# Refining a nanobody against 1,4-dihydroxy-2-naphthoyl-CoA hydrolase

The starting design is a 118-residue nanobody with no reliably predicted position on its target, 1,4-dihydroxy-2-naphthoyl-CoA hydrolase from Oscillatoriales. All structures and binding outcomes here come from prediction, not measurement.

Target sequence: MTDLGYIYKRTIRFQDTDAAGVVYFANILAICHEAYEASLNQAGINLKSFFVNPDFAIPIVHASVDFRFPLFCGDQILIELNSEIINENSFKIQYEIGLDNSNQLIAEAITKHICINPKTRQRQPLPSAIIHWLEKA

Starting design: EVQLVESGGGLVQPGGSLTLSCAASGFTISSYAMAWYRQAPGKKRELVAGIFRNGDTLYMDSVKGRFTISRDNAKNSVYLQMNSLRAEDTAVYYCAASKFLFSSKLYWGQGTLVTVSS

A model of the two together, with the target as the first chain:
Amino acid sequence: MTDLGYIYKRTIRFQDTDAAGVVYFANILAICHEAYEASLNQAGINLKSFFVNPDFAIPIVHASVDFRFPLFCGDQILIELNSEIINENSFKIQYEIGLDNSNQLIAEAITKHICINPKTRQRQPLPSAIIHWLEKA
Amino acid sequence: EVQLVESGGGLVQPGGSLTLSCAASGFTISSYAMAWYRQAPGKKRELVAGIFRNGDTLYMDSVKGRFTISRDNAKNSVYLQMNSLRAEDTAVYYCAASKFLFSSKLYWGQGTLVTVSS
């Protein structure tokens, strides 16, 4: 199984920053989620039907962020994603955030996702579209 | 055994050009981000250029427009074309591999010296 990293390019906006003029730490996870959404969309997954699907739900059950340096409005960042299967019901995404013109690692994050049946809340196998996305190299 | 072997360094006059090569063995470069770093005497090693797994490239401002990173997956090799060389480009140049371009490098080459002087 081979995987290709996905790269999400983004400019830090004024609204991402707090009163001190730096990106508030919780917003890093939101920005990572943007990258996750963009990766799904690039793979042909319709986000509207994906997040409101009667047959499955894929909630995040774990999230962590390690911060190294602050981000300011106007910073141009690159987010590298790597997704891998944990088991038949779950996967994780690793995010590494850097500036687009330096070797400075700004932050890294991990999210873990499980597939459940929305009615019963029991774990179930990942949908084939998600398997394909995880296996796309 | 994993190896990265740089070649192509040498003495060149200011304004000249040089092509560095990095041959990889023991792994497939297409599965990694590849980068060129350099270290001048008494200075920290710094990123010069990187190429992501998807083929996108990244350049430090000091070399943008003058240097070009490329890779040839069939030859399992990475290249750095250096044009309009300046005295401040004098350094040992290292090839490196990692899963993410910004993460700690898994593999490093031995380095090749580039000297820019008249």

Residues are numbered sequentially along each chain, not by an antibody scheme. Each candidate is built from, and compared with, the baseline: the best design so far.

## F100M

Binder F100, in the CDR3 loop, has no dependable contacts at the start. The F100M variant is predicted to bind the target far better and becomes the baseline.

M100 lies against target strand residues E80, L81, N82, Q94 and E96. Flexible methionine may follow this surface more closely than a rigid ring can.

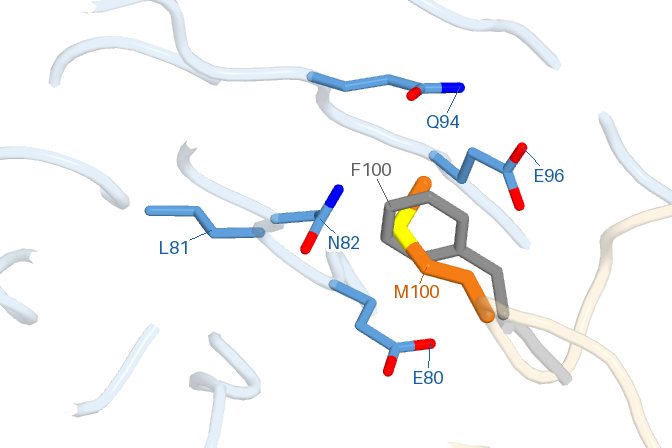
F100M near target E80, N82, Q94 and E96, with the old side chain gray, the new one orange and target residues blue. These views use one predicted model apiece and draw its polar contacts as dashes; the text follows the consensus of the predictions, so the two can differ.

## L58I and S103K

Binder L58 (CDR2) rests on target D100, while binder S103 (CDR3) hydrogen-bonds to target E96, partly through backbone. Together, L58I and S103K are expected to weaken the complex greatly, so both are dropped.

No reliable placement remains. Altered branching or lysine's length could be responsible.

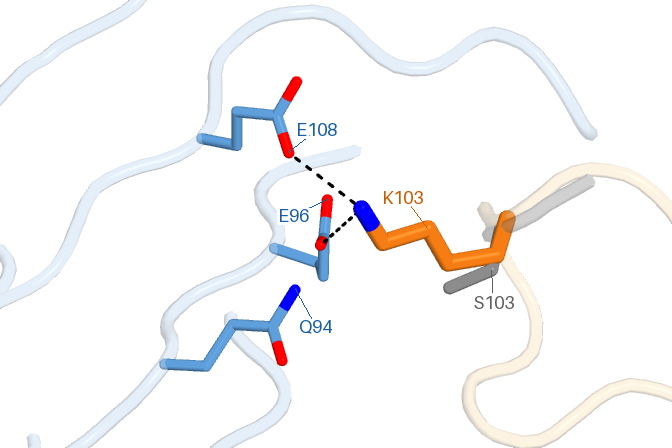
S103K near target Q94, E96 and E108.

## L58V

This replacement shortens the binder leucine beside target D100. Introducing L58V sharply decreases predicted affinity, and the baseline stands.

The nanobody shifts, V58 meets target L78, and binder N54 loses its backbone hydrogen bond to target L4. Leucine's reach and shape may help hold CDR2 in position.

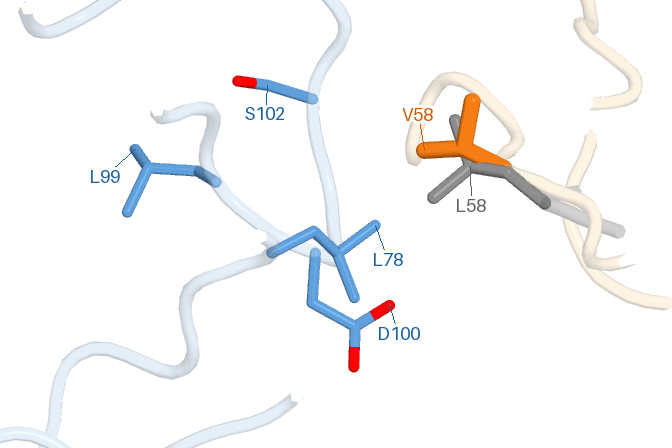
L58V near target L78, D100 and S102.

## F52Y

Binder F52 (CDR2) covers target I7, L78 and E80. The F52Y variant is predicted to bind about equally and is not adopted.

Tyrosine covers the same residues, suggesting that either ring fits. Nearby changes may cancel: binder D56 gains a salt bridge to target K9, for example, while binder R53 and N54 lose hydrogen bonds.

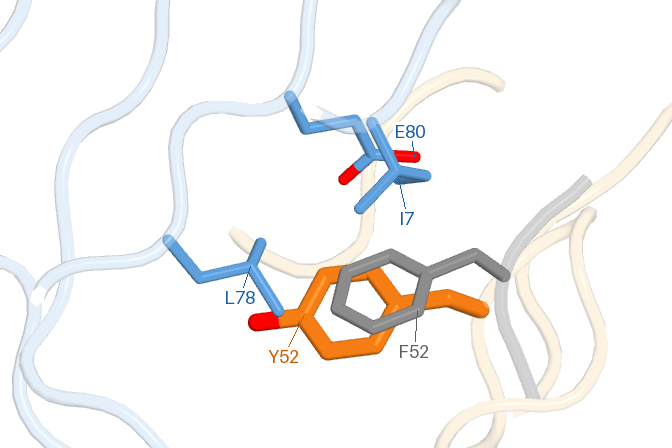
F52Y near target I7, L78 and E80.

## R53Y and S103R

Binder R53 (CDR2) forms a salt bridge with target E80, touches L4, and hydrogen-bonds to N82 and the L81 backbone. Binder S103 bonds to target E96. R53Y with S103R is expected to weaken the complex severely, and neither is kept.

The nanobody cannot be placed with confidence. Losing the charge pair is a plausible cause, though a bulky residue at 103 may contribute.

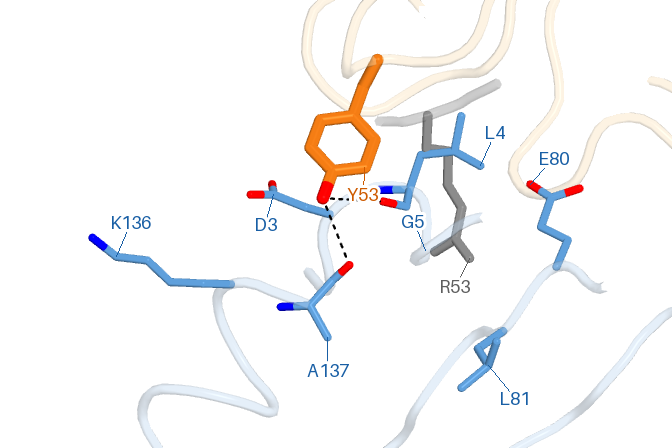
R53Y near target L4, E80 and L81.

## N54M and S103A

Binder N54 (CDR2) pairs backbone to backbone with target L4, and binder S103 bonds to target E96. Introducing N54M and S103A greatly lowers computed affinity, leaving the baseline unchanged.

M54 touches target G5 instead, and binder R53 loses contacts with target L4 and L81. A103 retains only the backbone bond to E96. Either CDR2 rearrangement or the missing hydroxyl could matter.

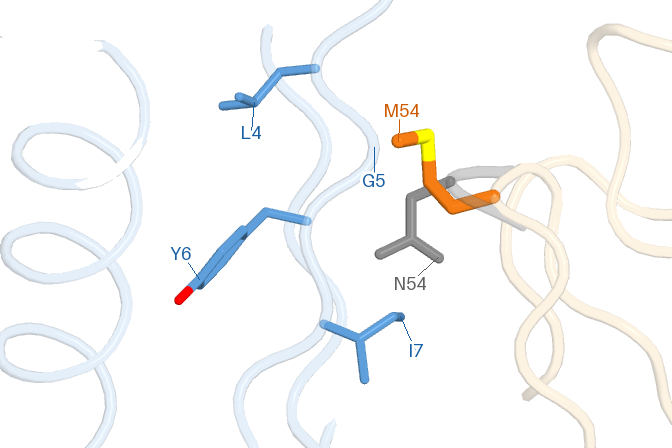
N54M near target L4, G5 and I7.

## L101D and F102I

In CDR3, binder L101 makes a backbone hydrogen bond to target E80, and binder F102 nestles against target L78, G98, N103 and L105. The L101D/F102I variant is predicted to bind far worse and is discarded.

Its placement is uncertain. Aspartate may be repelled by target E80 and E96, and isoleucine may fill the ring's space poorly.

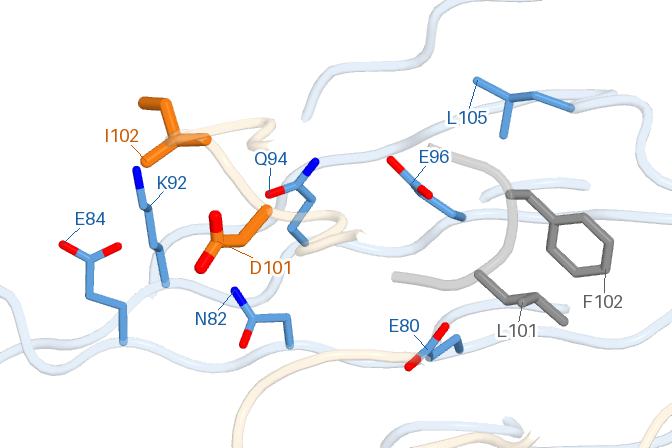
L101D and F102I, laid onto the earlier design's pose, near target E80, E96 and L105.

## R53E and Y59Q

Binder R53 pairs with target E80, whereas binder Y59 (CDR2) makes no consistent contact. R53E with Y59Q is expected to weaken the complex greatly, so the baseline stays.

No dependable arrangement emerges. Placing a negative charge beside E80 is the likelier cause, although the replacements are not tested separately.

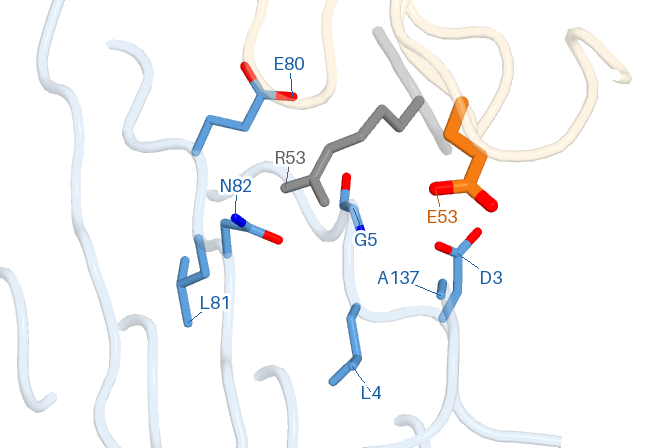
R53E near target D3, E80 and N82.

## N54D and F102Y

Binder N54 bonds to the target L4 backbone, and binder F102 contacts target L78, G98, N103 and L105. Introducing N54D and F102Y sharply reduces modelled affinity, and both are set aside.

D54 only grazes target I7. Y102 lies along target E96, N103, Q104 and L105, with a backbone bond to E96. Other contacts also appear, so the interface does not readily explain the loss.

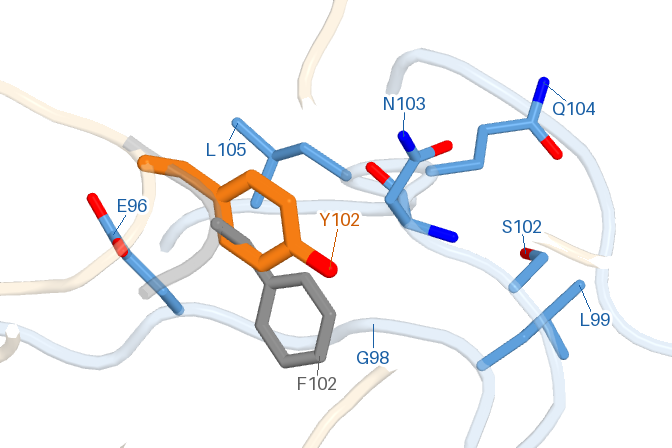
F102Y near target E96, N103, Q104 and L105.

## L58I and S103L

Binder L58 touches target D100, and binder S103 bonds to target E96. The L58I/S103L variant is predicted to bind far worse and is not retained.

It lacks a trustworthy placement. Every candidate with a β-branched residue at 58 has fared badly, but here the loss of serine's hydroxyl may also count.

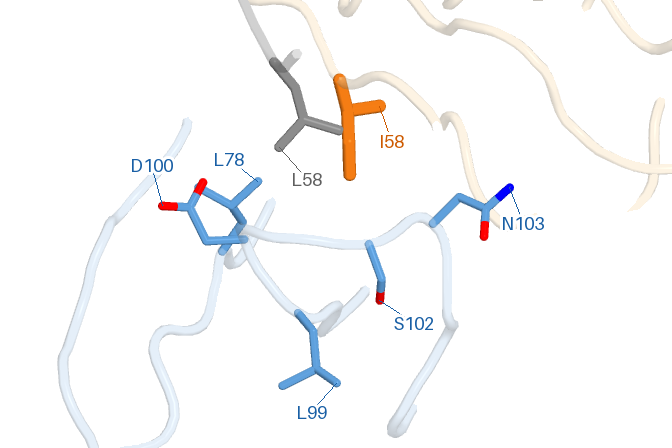
L58I near target L78, D100 and S102.

## N54G

This replacement removes the side chain where the binder backbone bonds to target L4. N54G is expected to leave the strength of the complex about unchanged, and N54 stays.

Glycine preserves the bond, suggesting that the asparagine side chain contributes little in this baseline.

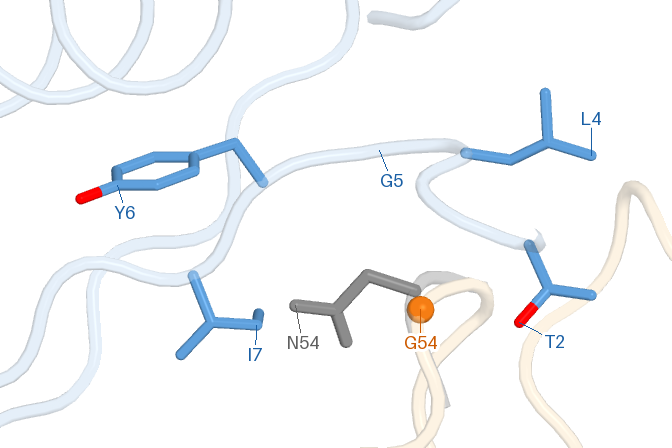
N54G near target L4, G5 and I7.

## K99S and M100N

Binder K99 (CDR3) brushes target E80 and N82, while binder M100 spans target E80, L81, N82, Q94 and E96. Introducing K99S and M100N greatly decreases predicted affinity, and neither is carried forward.

The model finds no convincing position. Short, polar asparagine probably cannot match methionine's packing, and removing a positive charge near E80 may add to the cost.

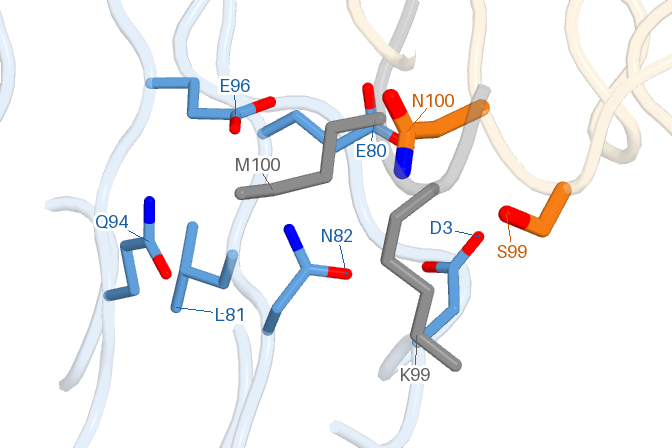
K99S and M100N near target E80, N82, Q94 and E96.

## S31R and D56T

Binder S31 (CDR1) just reaches target L4, and binder D56 (CDR2) skims target I7 and K9. The S31R/D56T variant is predicted to bind better, so both replacements join F100M in the baseline.

R31 now rests against L4 and T56 against I7, while binder F102 gains contact with target I97. Closer packing against these hydrophobic residues may explain the gain, but neither replacement can be credited alone.

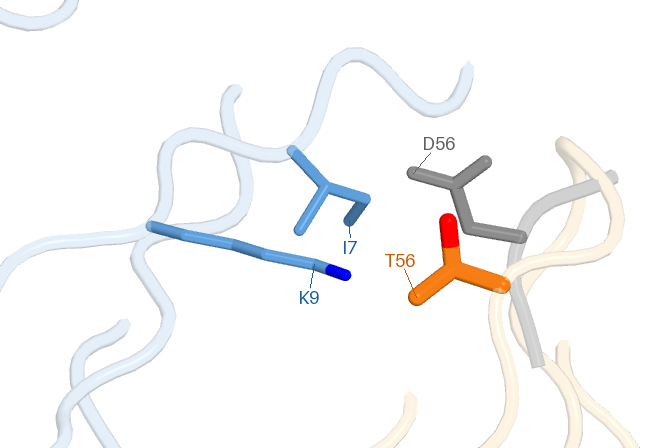
D56T near target I7 and K9.

## F52Y and L101M

Binder F52 covers target I7, L78 and E80, and binder L101 has a backbone bond to E80. F52Y with L101M is expected to strengthen the complex, and this candidate becomes the baseline.

Y52 keeps the same partners, and M101 adds a backbone bond to target E96. Binder framework residues L47 and K64 gain hydrogen bonds to target N103 and N101, respectively, although others lose contacts, including binder R31 with target L4. F52Y alone made little difference on an earlier baseline, which points tentatively to M101 or the combination.

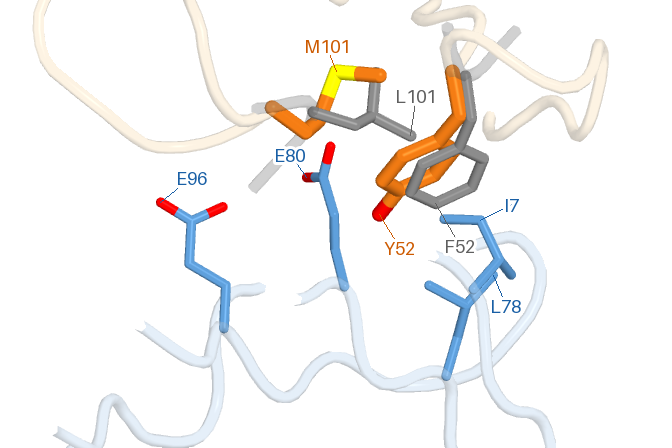
F52Y and L101M near target I7, L78, E80 and E96.

## Y52F and M100F

Binder Y52 sits on target I7, L78 and E80, and binder M100 spans target E80 to N82 and Q94 to E96. Introducing Y52F and M100F decreases predicted affinity, so the baseline holds.

F52 keeps its neighbours, but F100 misses target L81 and Y95, and the hydrogen bonds from binder L47 and K64 disappear. This fits a preference for methionine at 100, without excluding a role for the tyrosine hydroxyl.

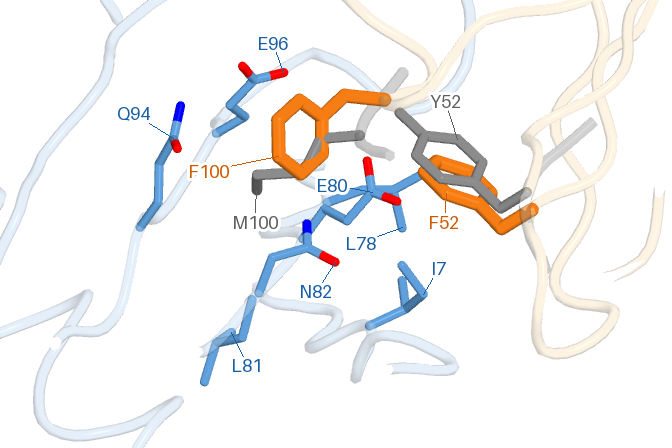
Y52F and M100F near target I7, L78, E80, L81 and E96.

## L58Y

Binder L58 now lies against target loop residues N101, S102 and N103. The L58Y variant is predicted to bind far worse and is dropped.

Y58 touches S102 and N103 and bonds to the N103 backbone. However, binder L47 loses its bond to N103, and binder Y52 and N54 lose contact with target L78 and I7, respectively. The larger ring may displace its neighbours.

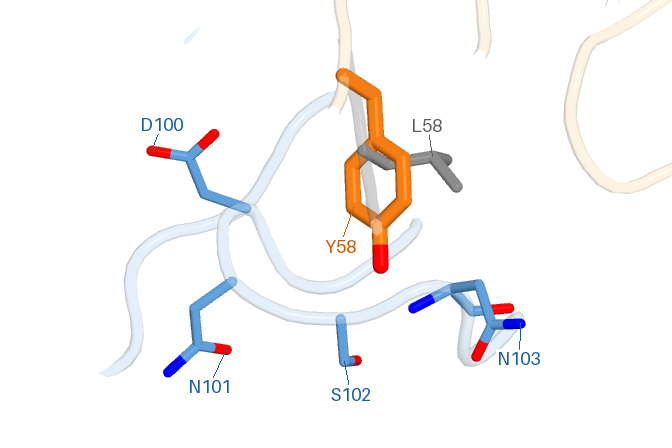
L58Y near target N101, S102 and N103.

## R53F

Binder R53 retains its salt bridge to target E80. R53F is expected to weaken the complex greatly, and arginine stays.

F53 lies on target G5, Y6 and I7, while binder L47 and L58 lose contacts with the target loop. This single replacement suggests that aromatic packing cannot substitute for the charge pair.

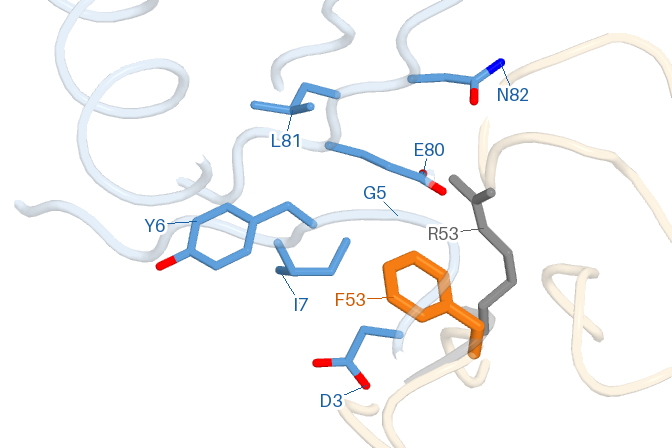
R53F near target G5, Y6, I7 and E80.

## Y52F and T56N

Binder Y52 covers target I7, L78 and E80, while binder T56 now only grazes target I7, K9 and L78. Introducing Y52F and T56N lowers computed affinity, and neither is kept.

F52 has the same partners, and N56 lightly touches I7 and K9. Binder R53 and N54 regain hydrogen bonds, but binder L47 and L58 lose contacts with the target loop, which may matter more.

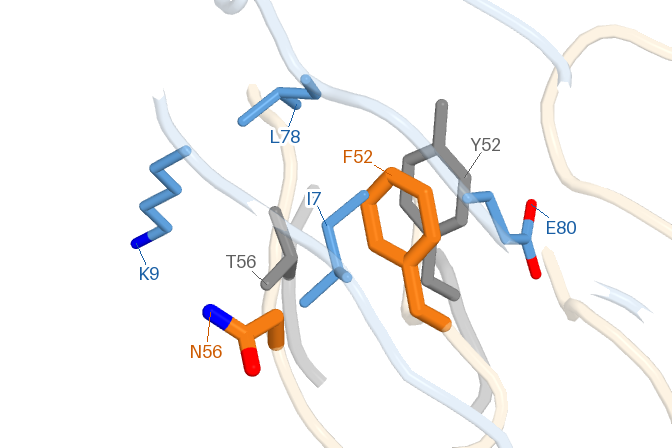
Y52F and T56N near target I7, K9, L78 and E80.

## The resulting design and the target's preferences

The best design carries S31R, F52Y, D56T, F100M and L101M. It has a confidently modelled interface and is predicted to bind far better than the start.

Final design: EVQLVESGGGLVQPGGSLTLSCAASGFTISRYAMAWYRQAPGKKRELVAGIYRNGTTLYMDSVKGRFTISRDNAKNSVYLQMNSLRAEDTAVYYCAASKMMFSSKLYWGQGTLVTVSS

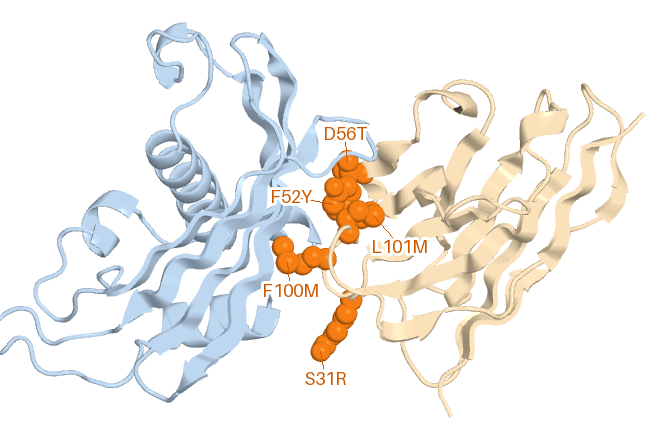
The final complex, with the target pale blue, the binder pale orange and side chains that differ from the start as orange spheres.

The predictions favor a CDR3 that lies against the target strands bearing E80 and E96. Flexible methionine at binder position 100 has the clearest support. Binder M101, F102 and S103 supply backbone hydrogen bonds, although their side chains were changed only in paired replacements.

In CDR2, the predictions favor arginine at 53 to pair with target E80, and leucine at 58 against the target's N101–N103 loop, which binder L47 and K64 also hold. An aromatic ring at 52 covers target I7 and L78, with tyrosine in the best combination. Binder R31 and T56 are supported only as a pair.

They disfavor aromatic or acidic residues at 53 and β-branched or aromatic residues at 58. Less certainly, they also disfavor aspartate at 101 and any of the tested replacements for F102 or S103.